A lone arginine on a strand stands out in a binding site otherwise built from helices and loops, with acidic side chains and a hydrophobic patch. The site belongs to an ArsR family transcriptional regulator from the TACK group, possibly one domain of the full protein. All structures and outcomes were computed, and none was tested experimentally.

Target sequence: MVSPVDEFIQRLGKLTDRWGWGESIGNIWGILLLSSEAITQDDLAEASSYSVALVSSSLSRLEDLGLVASVGRRGKKRLYRAVLSFIDALENFLTRFVDTELTPTVNLLSRRIYEIKEEKQRLNAGRILEEYKKAIAFLTYSVSFMKKHKDLRLDELQQVLQRVGV

Starting nanobody: QVQLQESGGGLEQPGGSLRLSCATSGVTSIINNVGWYRQAPGKQRELVATFASTGNKRYADFVEGRFTISRDNAKNTVYLQMNGLRPEDTAVYYCHAITLYTESGPAEHYWGQGTQVTVSS

Predicted structure:
């Protein structure tokens, strides 16, 4: 049985691996999320048993995604910290998922659905198009809701949710 | 404060096996990496194997598949199974741990007192 900390770190690694980003990105992100202190690249390499090169590339990708930031220096070495708000991370992920995955798919199918000559395939494409449009609507609302309320304390957020029937 | 206690060392014949154990205690923070180093007389301490919180394991090249590191988190113990022992494996073996969750400093490194492994010829 792995510790809860080990399990969390390893689950994030498996998640990012399934996303096609590789396991090291999620593992490095998990270490940083659980840390109370900002950490150098070298300390991350030692702690993770990954090479410095792999840690460096993982940090670069995490910075590009907005999940990690450089927050100062210890001597000449940069210090890194995870973005502390899971809500900010989730907002960023969902926004990118809508913009890069769902919207282009809907645009393609909407423009070209009648070019699909076989009736059964065209009907299936129509159903998929409708489901993607619904997904975009739900996710767009969710992102807007998070943006509007992310600075609330949890008790304040729960009051908002109770007022709308959740 | 992390405390490390090694056991399982001893005298063995070439080709034999030993299992080293490292019990960890006094942990109030997360141990990010636990592993084994060794030091023969007159030589520098060198890495043998590590096992990180990521699940990632690393072995020195000289291990050549003969040693296996494992963890039992329920017992807070790390093991080094050493098979195919050779005279050149003779050294003091030290348990080592790294924590990253300190208030004011770089990563903290902890070392055990060491356990002697001797492989006779």
């Amino acid at each position: 049985m792995v510790s809860p900390v080990d399990e969390f770190i390893q689950r994030l690694g498996k998640l990012t691996d399934r996303w096609g980003w590789g396991e090291s990105i999620g593992n490095i992100w998990g270490i940083l999320l659980l840390s109370s202190e900002a950490i150098t690249q070298d300390d991350l390499a030692e702690a993770s048993s990954y090479s410095v090169a792999l840690v460096s590339s993982s940090l670069s990708r995490l910075e590009d995604l907005g999940l990690v930031a450089s927050v100062g220096r210890r001597g000449k070495k940069r210090l890194y910290r995870a973005v502390l708000s899971f809500i900010d991370a989730l907002e960023n992920f969902l926004t990118r998922f809508v913009d890069t995955e769902l919207t282009p798919t809907v645009n393609l199918l909407s423009r070209r659905i009648y070019e699909i000559k076989e009736e059964k395939q065209r009907l299936n494409a129509g159903r998929i198009l409708e489901e993607y449009k619904k997904a975009i609507a739900f996710l767009t609302y969710s992102v807007s809701f998070m943006k509007k309320h992310k600075d609330l304390r949890l008790d304040e957020l729960q009051q908002v949710l109770q007022r709308v029937g959740v | 404060q992390v405390q490390l206690q090694e056991s399982g060392g001893g005298l063995e014949q070439p080709g034999g096996s030993l299992r080293l154990s490292c019990a960890t205690s006094g942990v109030t923070s997360i141990i990010n990496n636990v592993g084994w180093y060794r030091q023969a007389p007159g030589k520098q301490r060198e890495l043998v194997a590590t096992f990180a919180s990521t699940g990632n394991k690393r072995y020195a090249d000289f291990v050549e598949g003969r040693f296996t590191i494992s963890r039992d988190n329920a017992k807070n113990t790390v093991y080094l199974q050493m098979n195919g022992l050779r005279p050149e494996d003779t050294a003091v073996y030290y348990c080592h741990a790294i924590t990253l969750y300190t208030e004011s400093g770089p990563a903290e490194h902890y070392w055990g007192q060491g356990t002697q492994v001797t492989v006779s010829s």

All mutations were in the nanobody, which is numbered sequentially rather than by an antibody scheme.

## Mutant 1: position 101

With tyrosine 101 changed to glutamine in CDR3, the mutant was predicted to bind about as well as the starting design. Tyrosine had hydrogen-bonded to the backbone of target Ile31 and packed against Leu34 and Ser35. Glutamine bonded to the Leu34 backbone instead and still touched Ser35, perhaps an even exchange. Tyrosine was retained.

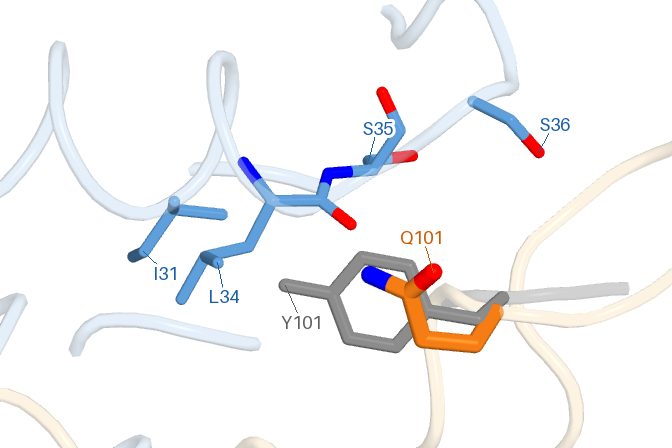
Tyrosine 101 to glutamine near target Ile31, Leu34 and Ser35, with the old side chain gray, the new one orange and target residues blue. These views use one predicted model apiece and draw its polar contacts as dashes; the text goes by what most predictions agree on, which may be fewer bonds.

## Mutant 2: position 55

Changing glycine 55 to tyrosine in CDR2 gave worse predicted performance than the starting design. Glycine had only grazed target Gln10, and the mutant could not be placed reliably, so contacts offered no explanation. Glycine stayed.

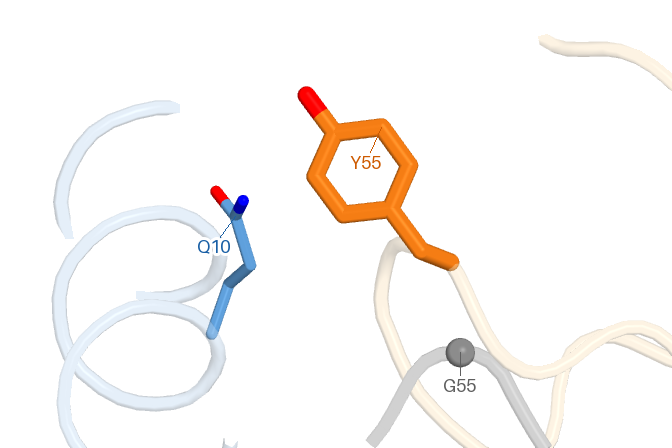
Glycine 55 to tyrosine beside target Gln10.

## Mutant 3: positions 98 and 101

Two CDR3 mutations, isoleucine 98 to arginine and tyrosine 101 to phenylalanine, left predicted binding essentially unchanged. Arginine added a salt bridge to target Glu46, which isoleucine had merely rested against. Phenylalanine, lacking the hydroxyl, lost the bond to target Ile31 and shifted toward Ile39 and Asp43, while binder Leu100 lost contact with Ile39. Gains and losses may have cancelled, and neither mutation was kept.

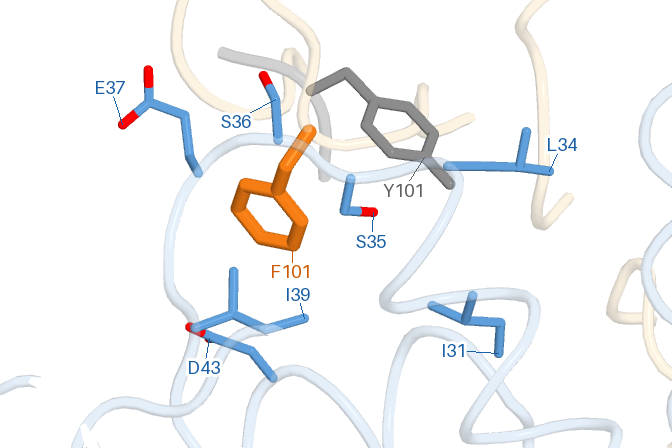
Tyrosine 101 to phenylalanine among target Ile31, Ser35, Ile39 and Asp43.

## Mutant 4: positions 33 and 53

The mutant combining asparagine 33 to arginine in CDR1 with serine 53 to leucine in CDR2 was predicted to bind more weakly than the starting design. Asparagine had hydrogen-bonded to target Ser49 and the backbone of Glu46 and Ala47, and serine to Asp6. No dependable pose emerged. Either larger side chain might have crowded a close polar contact, and both were discarded.

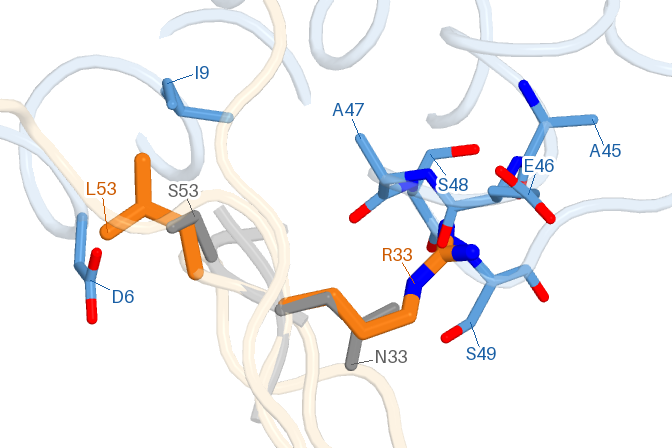
Asparagine 33 to arginine and serine 53 to leucine, laid onto the earlier pose near target Asp6, Glu46, Ala47 and Ser49.

## Mutant 5: positions 30 and 53

Isoleucine 30 to tyrosine in CDR1, together with serine 53 to tyrosine, performed worse in the prediction than the starting design. Isoleucine had lain against target Val5, but the mutant's placement was uncertain. Both bulky replacements of Ser53 had now accompanied declines, suggesting that a small hydroxyl suited target Asp6, although neither was tested alone. The pair was dropped.

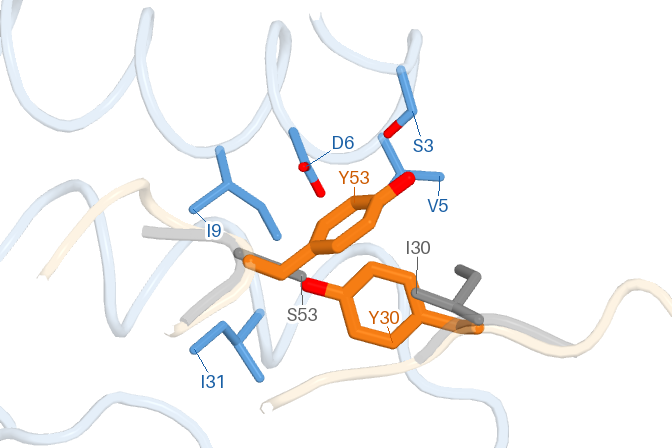
Isoleucine 30 to tyrosine and serine 53 to tyrosine, laid onto the earlier pose near target Val5, Asp6 and Ile9.

## Mutant 6: position 109

Changing histidine 109 to lysine in CDR3 improved predicted binding. Histidine had scarcely reached target Glu46, whereas lysine formed salt bridges with both Asp43 and Glu46. Its length and positive charge probably suited this acidic pair, although some CDR2 contacts also rearranged. This became the best design so far.

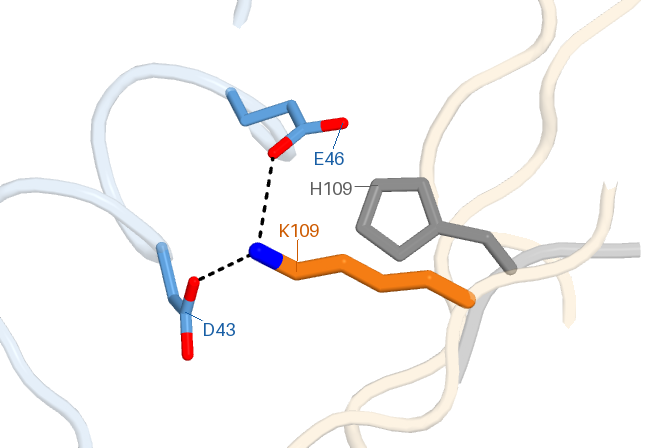
Histidine 109 to lysine beside target Asp43 and Glu46.

## Mutant 7: positions 32 and 56

With asparagine 32 to glutamate in CDR1 and asparagine 56 to serine in CDR2, the mutant was expected to bind far more weakly than the best design so far. Binder Asn32 had touched target Ala47, and Asn56 had bonded to the backbone of Ser48 and Ser49 while contacting Tyr50. The pose was unresolved. Glutamate might have been repelled by the target's acidic helix, or serine might have been too short. Both asparagines stayed.

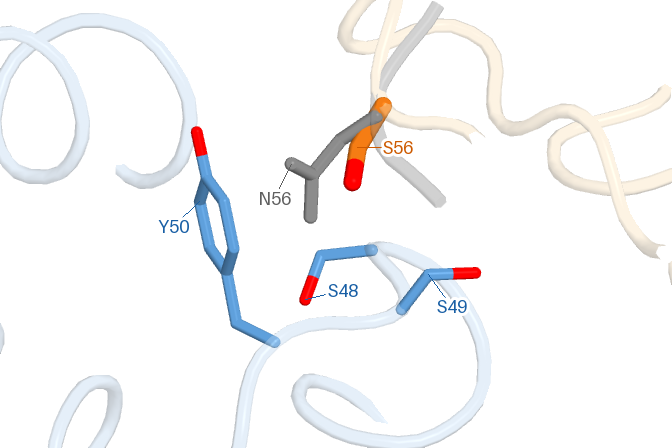
Asparagine 56 to serine near target Ser48, Ser49 and Tyr50.

## Mutant 8: positions 54 and 101

Threonine 54 to isoleucine in CDR2, paired with tyrosine 101 to tryptophan, outperformed the best design so far in the prediction. Like threonine, isoleucine contacted target Asp6 and Ile9 and made a backbone bond to Gln10, but it also reached Asn27. Tyrosine had by then lain on target Val5, Ile31, Leu34 and Ser35, where tryptophan made no consistent contact in this model. Hydrophobic packing at position 54 was a plausible but unisolated cause. Both mutations were carried forward.

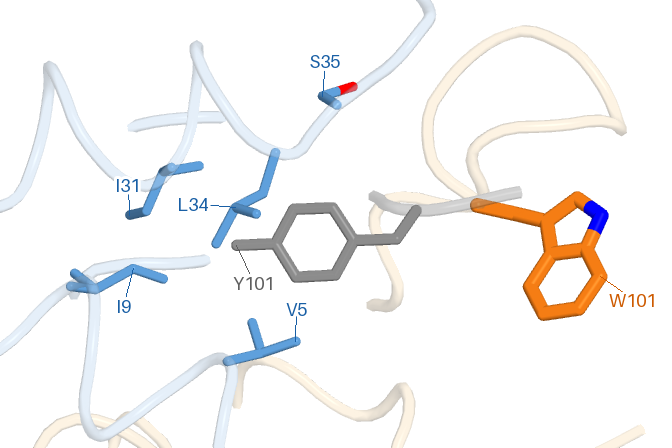
Tyrosine 101 to tryptophan near target Val5, Ile31, Leu34 and Ser35.

## Mutant 9: positions 54 and 55

Isoleucine 54 to leucine with glycine 55 to serine produced a large decline in predicted binding. No reliable pose showed whether leucine preserved the packing against target Asp6, Ile9 and Asn27. Altered branching or the loss of glycine's flexibility could have been responsible, and neither mutation was adopted.

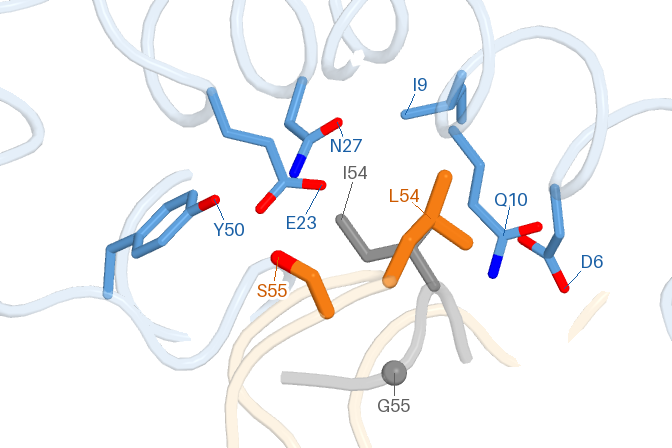
Isoleucine 54 to leucine and glycine 55 to serine, laid onto the earlier pose near target Asp6, Ile9, Gln10 and Asn27.

## Mutant 10: positions 55 and 98

The mutant carrying glycine 55 to asparagine and isoleucine 98 to tyrosine was predicted to bind far more weakly than the best design so far. Isoleucine had fitted against target Asp43, Glu46 and Ala47, but the mutant's position could not be established. Losing glycine again coincided with a decline, though the tyrosine ring might also have contributed. Both were set aside.

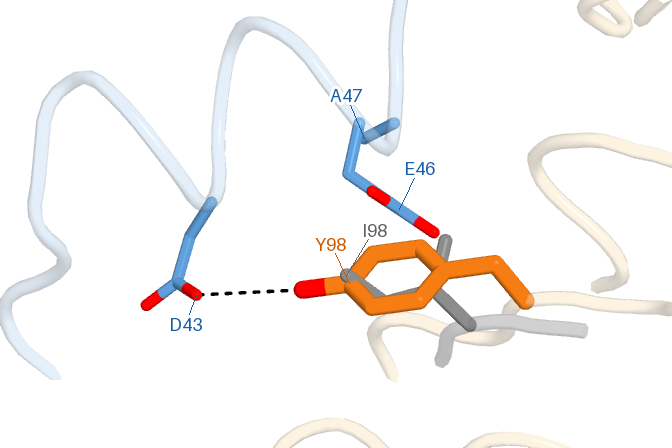
Isoleucine 98 to tyrosine near target Asp43, Glu46 and Ala47.

## Mutant 11: position 54

Isoleucine 54 to valine performed far worse in the prediction than the best design so far. Valine kept the contact with target Ile9 and the backbone bond to Gln10 but lost Asp6 and Asn27. Hydrophobicity alone therefore seemed insufficient, and isoleucine's extra carbon probably helped fill the space. Isoleucine was retained.

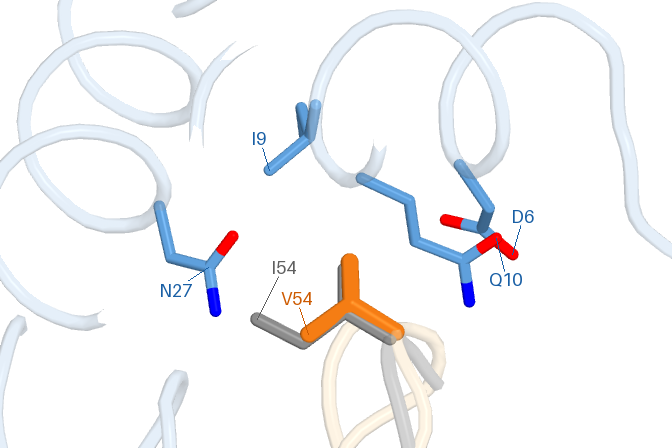
Isoleucine 54 to valine among target Asp6, Ile9, Gln10 and Asn27.

## Mutant 12: positions 33 and 106

Asparagine 33 to alanine, with proline 106 to glutamate in CDR3, improved predicted binding. Alanine gave up asparagine's hydrogen bonds and touched only target Ala47. Proline had barely met target Arg74, whereas glutamate formed a salt bridge with it. Binder Arg58 also gained contact with target Tyr50. The charge pair may have driven the gain, but the mutations were not separated. This became the best design so far.

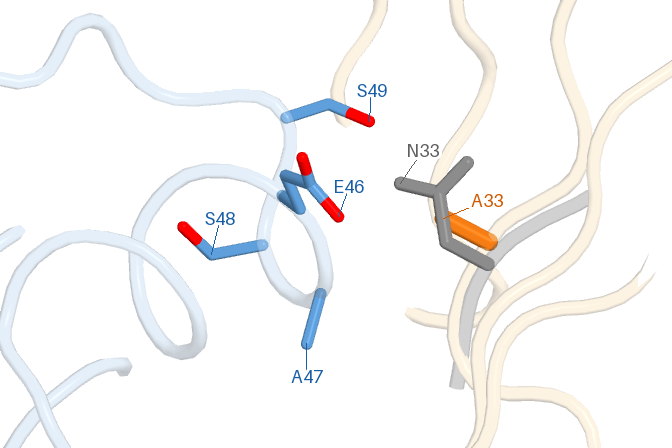
Asparagine 33 to alanine near target Glu46, Ala47 and Ser49.

## Mutant 13: position 100

With leucine 100 changed to glycine in CDR3, predicted binding was far weaker than in the best design so far. Leucine had nestled against target Ile39, Asp43 and Ala47, while glycine held no lasting contact. Binder Trp101 moved onto Ile39 and Asp43 and left target Val5, apparently without making up for the missing hydrophobic anchor. Leucine stayed.

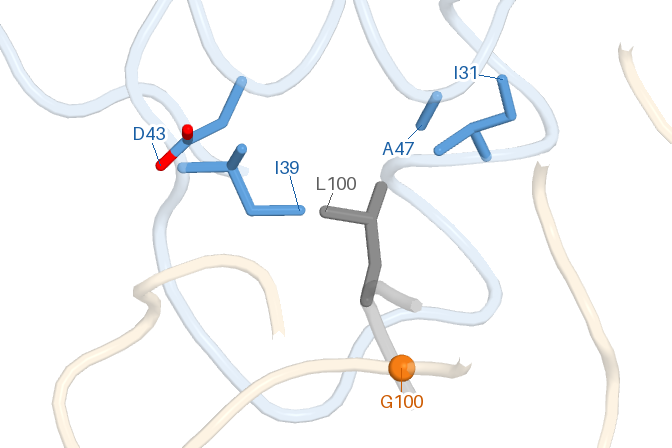
Leucine 100 to glycine near target Ile39, Asp43 and Ala47.

## Mutant 14: positions 33 and 101

Alanine 33 to leucine with tryptophan 101 to valine was predicted to perform far worse than the best design so far. In that design, alanine touched target Ala47, and tryptophan did cover Val5, Ile31, Leu34 and Ser35. The mutant had no trustworthy pose. Crowding at position 33 or lost coverage at 101 could explain the result, and neither mutation was kept.

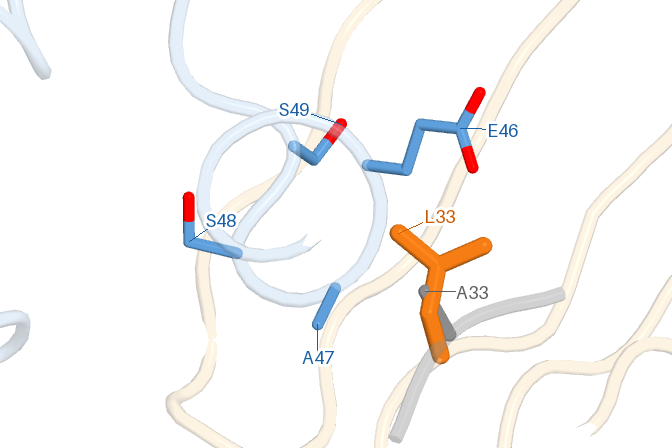
Alanine 33 to leucine near target Glu46, Ala47 and Ser48.

## Mutant 15: position 55

Glycine 55 to tyrosine, now in the best design so far, caused a large decline in predicted binding. Tyrosine packed against target Gln10, which glycine had only brushed, but binder Ile54 lost target Asp6 and binder Asn56 lost its bond to target Tyr50. A side chain here may have distorted the CDR2 loop, consistent with every replacement tried. Glycine was retained.

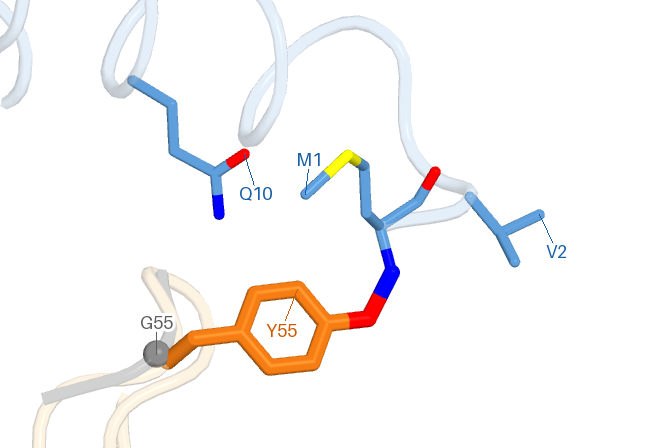
Glycine 55 to tyrosine near target Met1, Val2 and Gln10.

## Overall design and target preferences

Mutant 12 was the best design overall, carrying Ala33, Ile54, Trp101, Glu106 and Lys109. It was predicted to bind far better than the starting nanobody, with moderate confidence in the modelled interface.

Final sequence: QVQLQESGGGLEQPGGSLRLSCATSGVTSIINAVGWYRQAPGKQRELVATFASIGNKRYADFVEGRFTISRDNAKNTVYLQMNGLRPEDTAVYYCHAITLWTESGEAEKYWGQGTQVTVSS

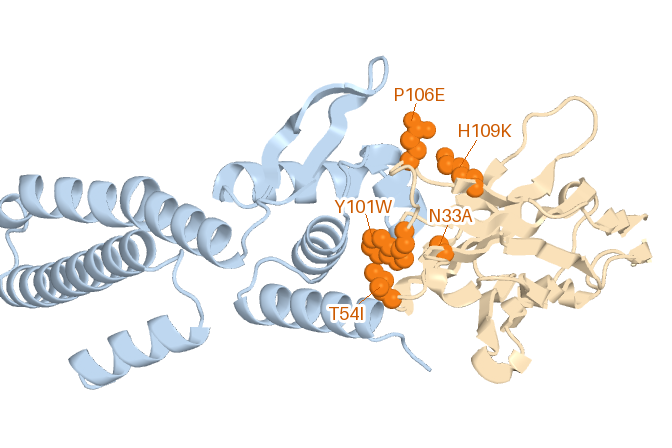
The final complex, with the target pale blue, the binder pale orange and the side chains differing from the start as orange spheres.

The predictions favored a long, positively charged side chain at binder position 109 for target Asp43 and Glu46, leucine at 100 against target Ile39 and Ala47, and isoleucine at 54 against target Asp6, Ile9 and Asn27. Single mutations supported each of these choices, and also glycine at 55.

Paired mutations gave more tentative support to glutamate at binder position 106 for target Arg74, a compact residue at 33, serine at 53 for target Asp6, and asparagine at 56 along target Ser48 to Tyr50. Binder position 101 was more tolerant, accommodating aromatic rings or glutamine near target Ser35.

The predictions argued against replacing binder Gly55, shortening Ile54 or removing the Leu100 side chain and, less certainly, against adding bulk at positions 33 and 53.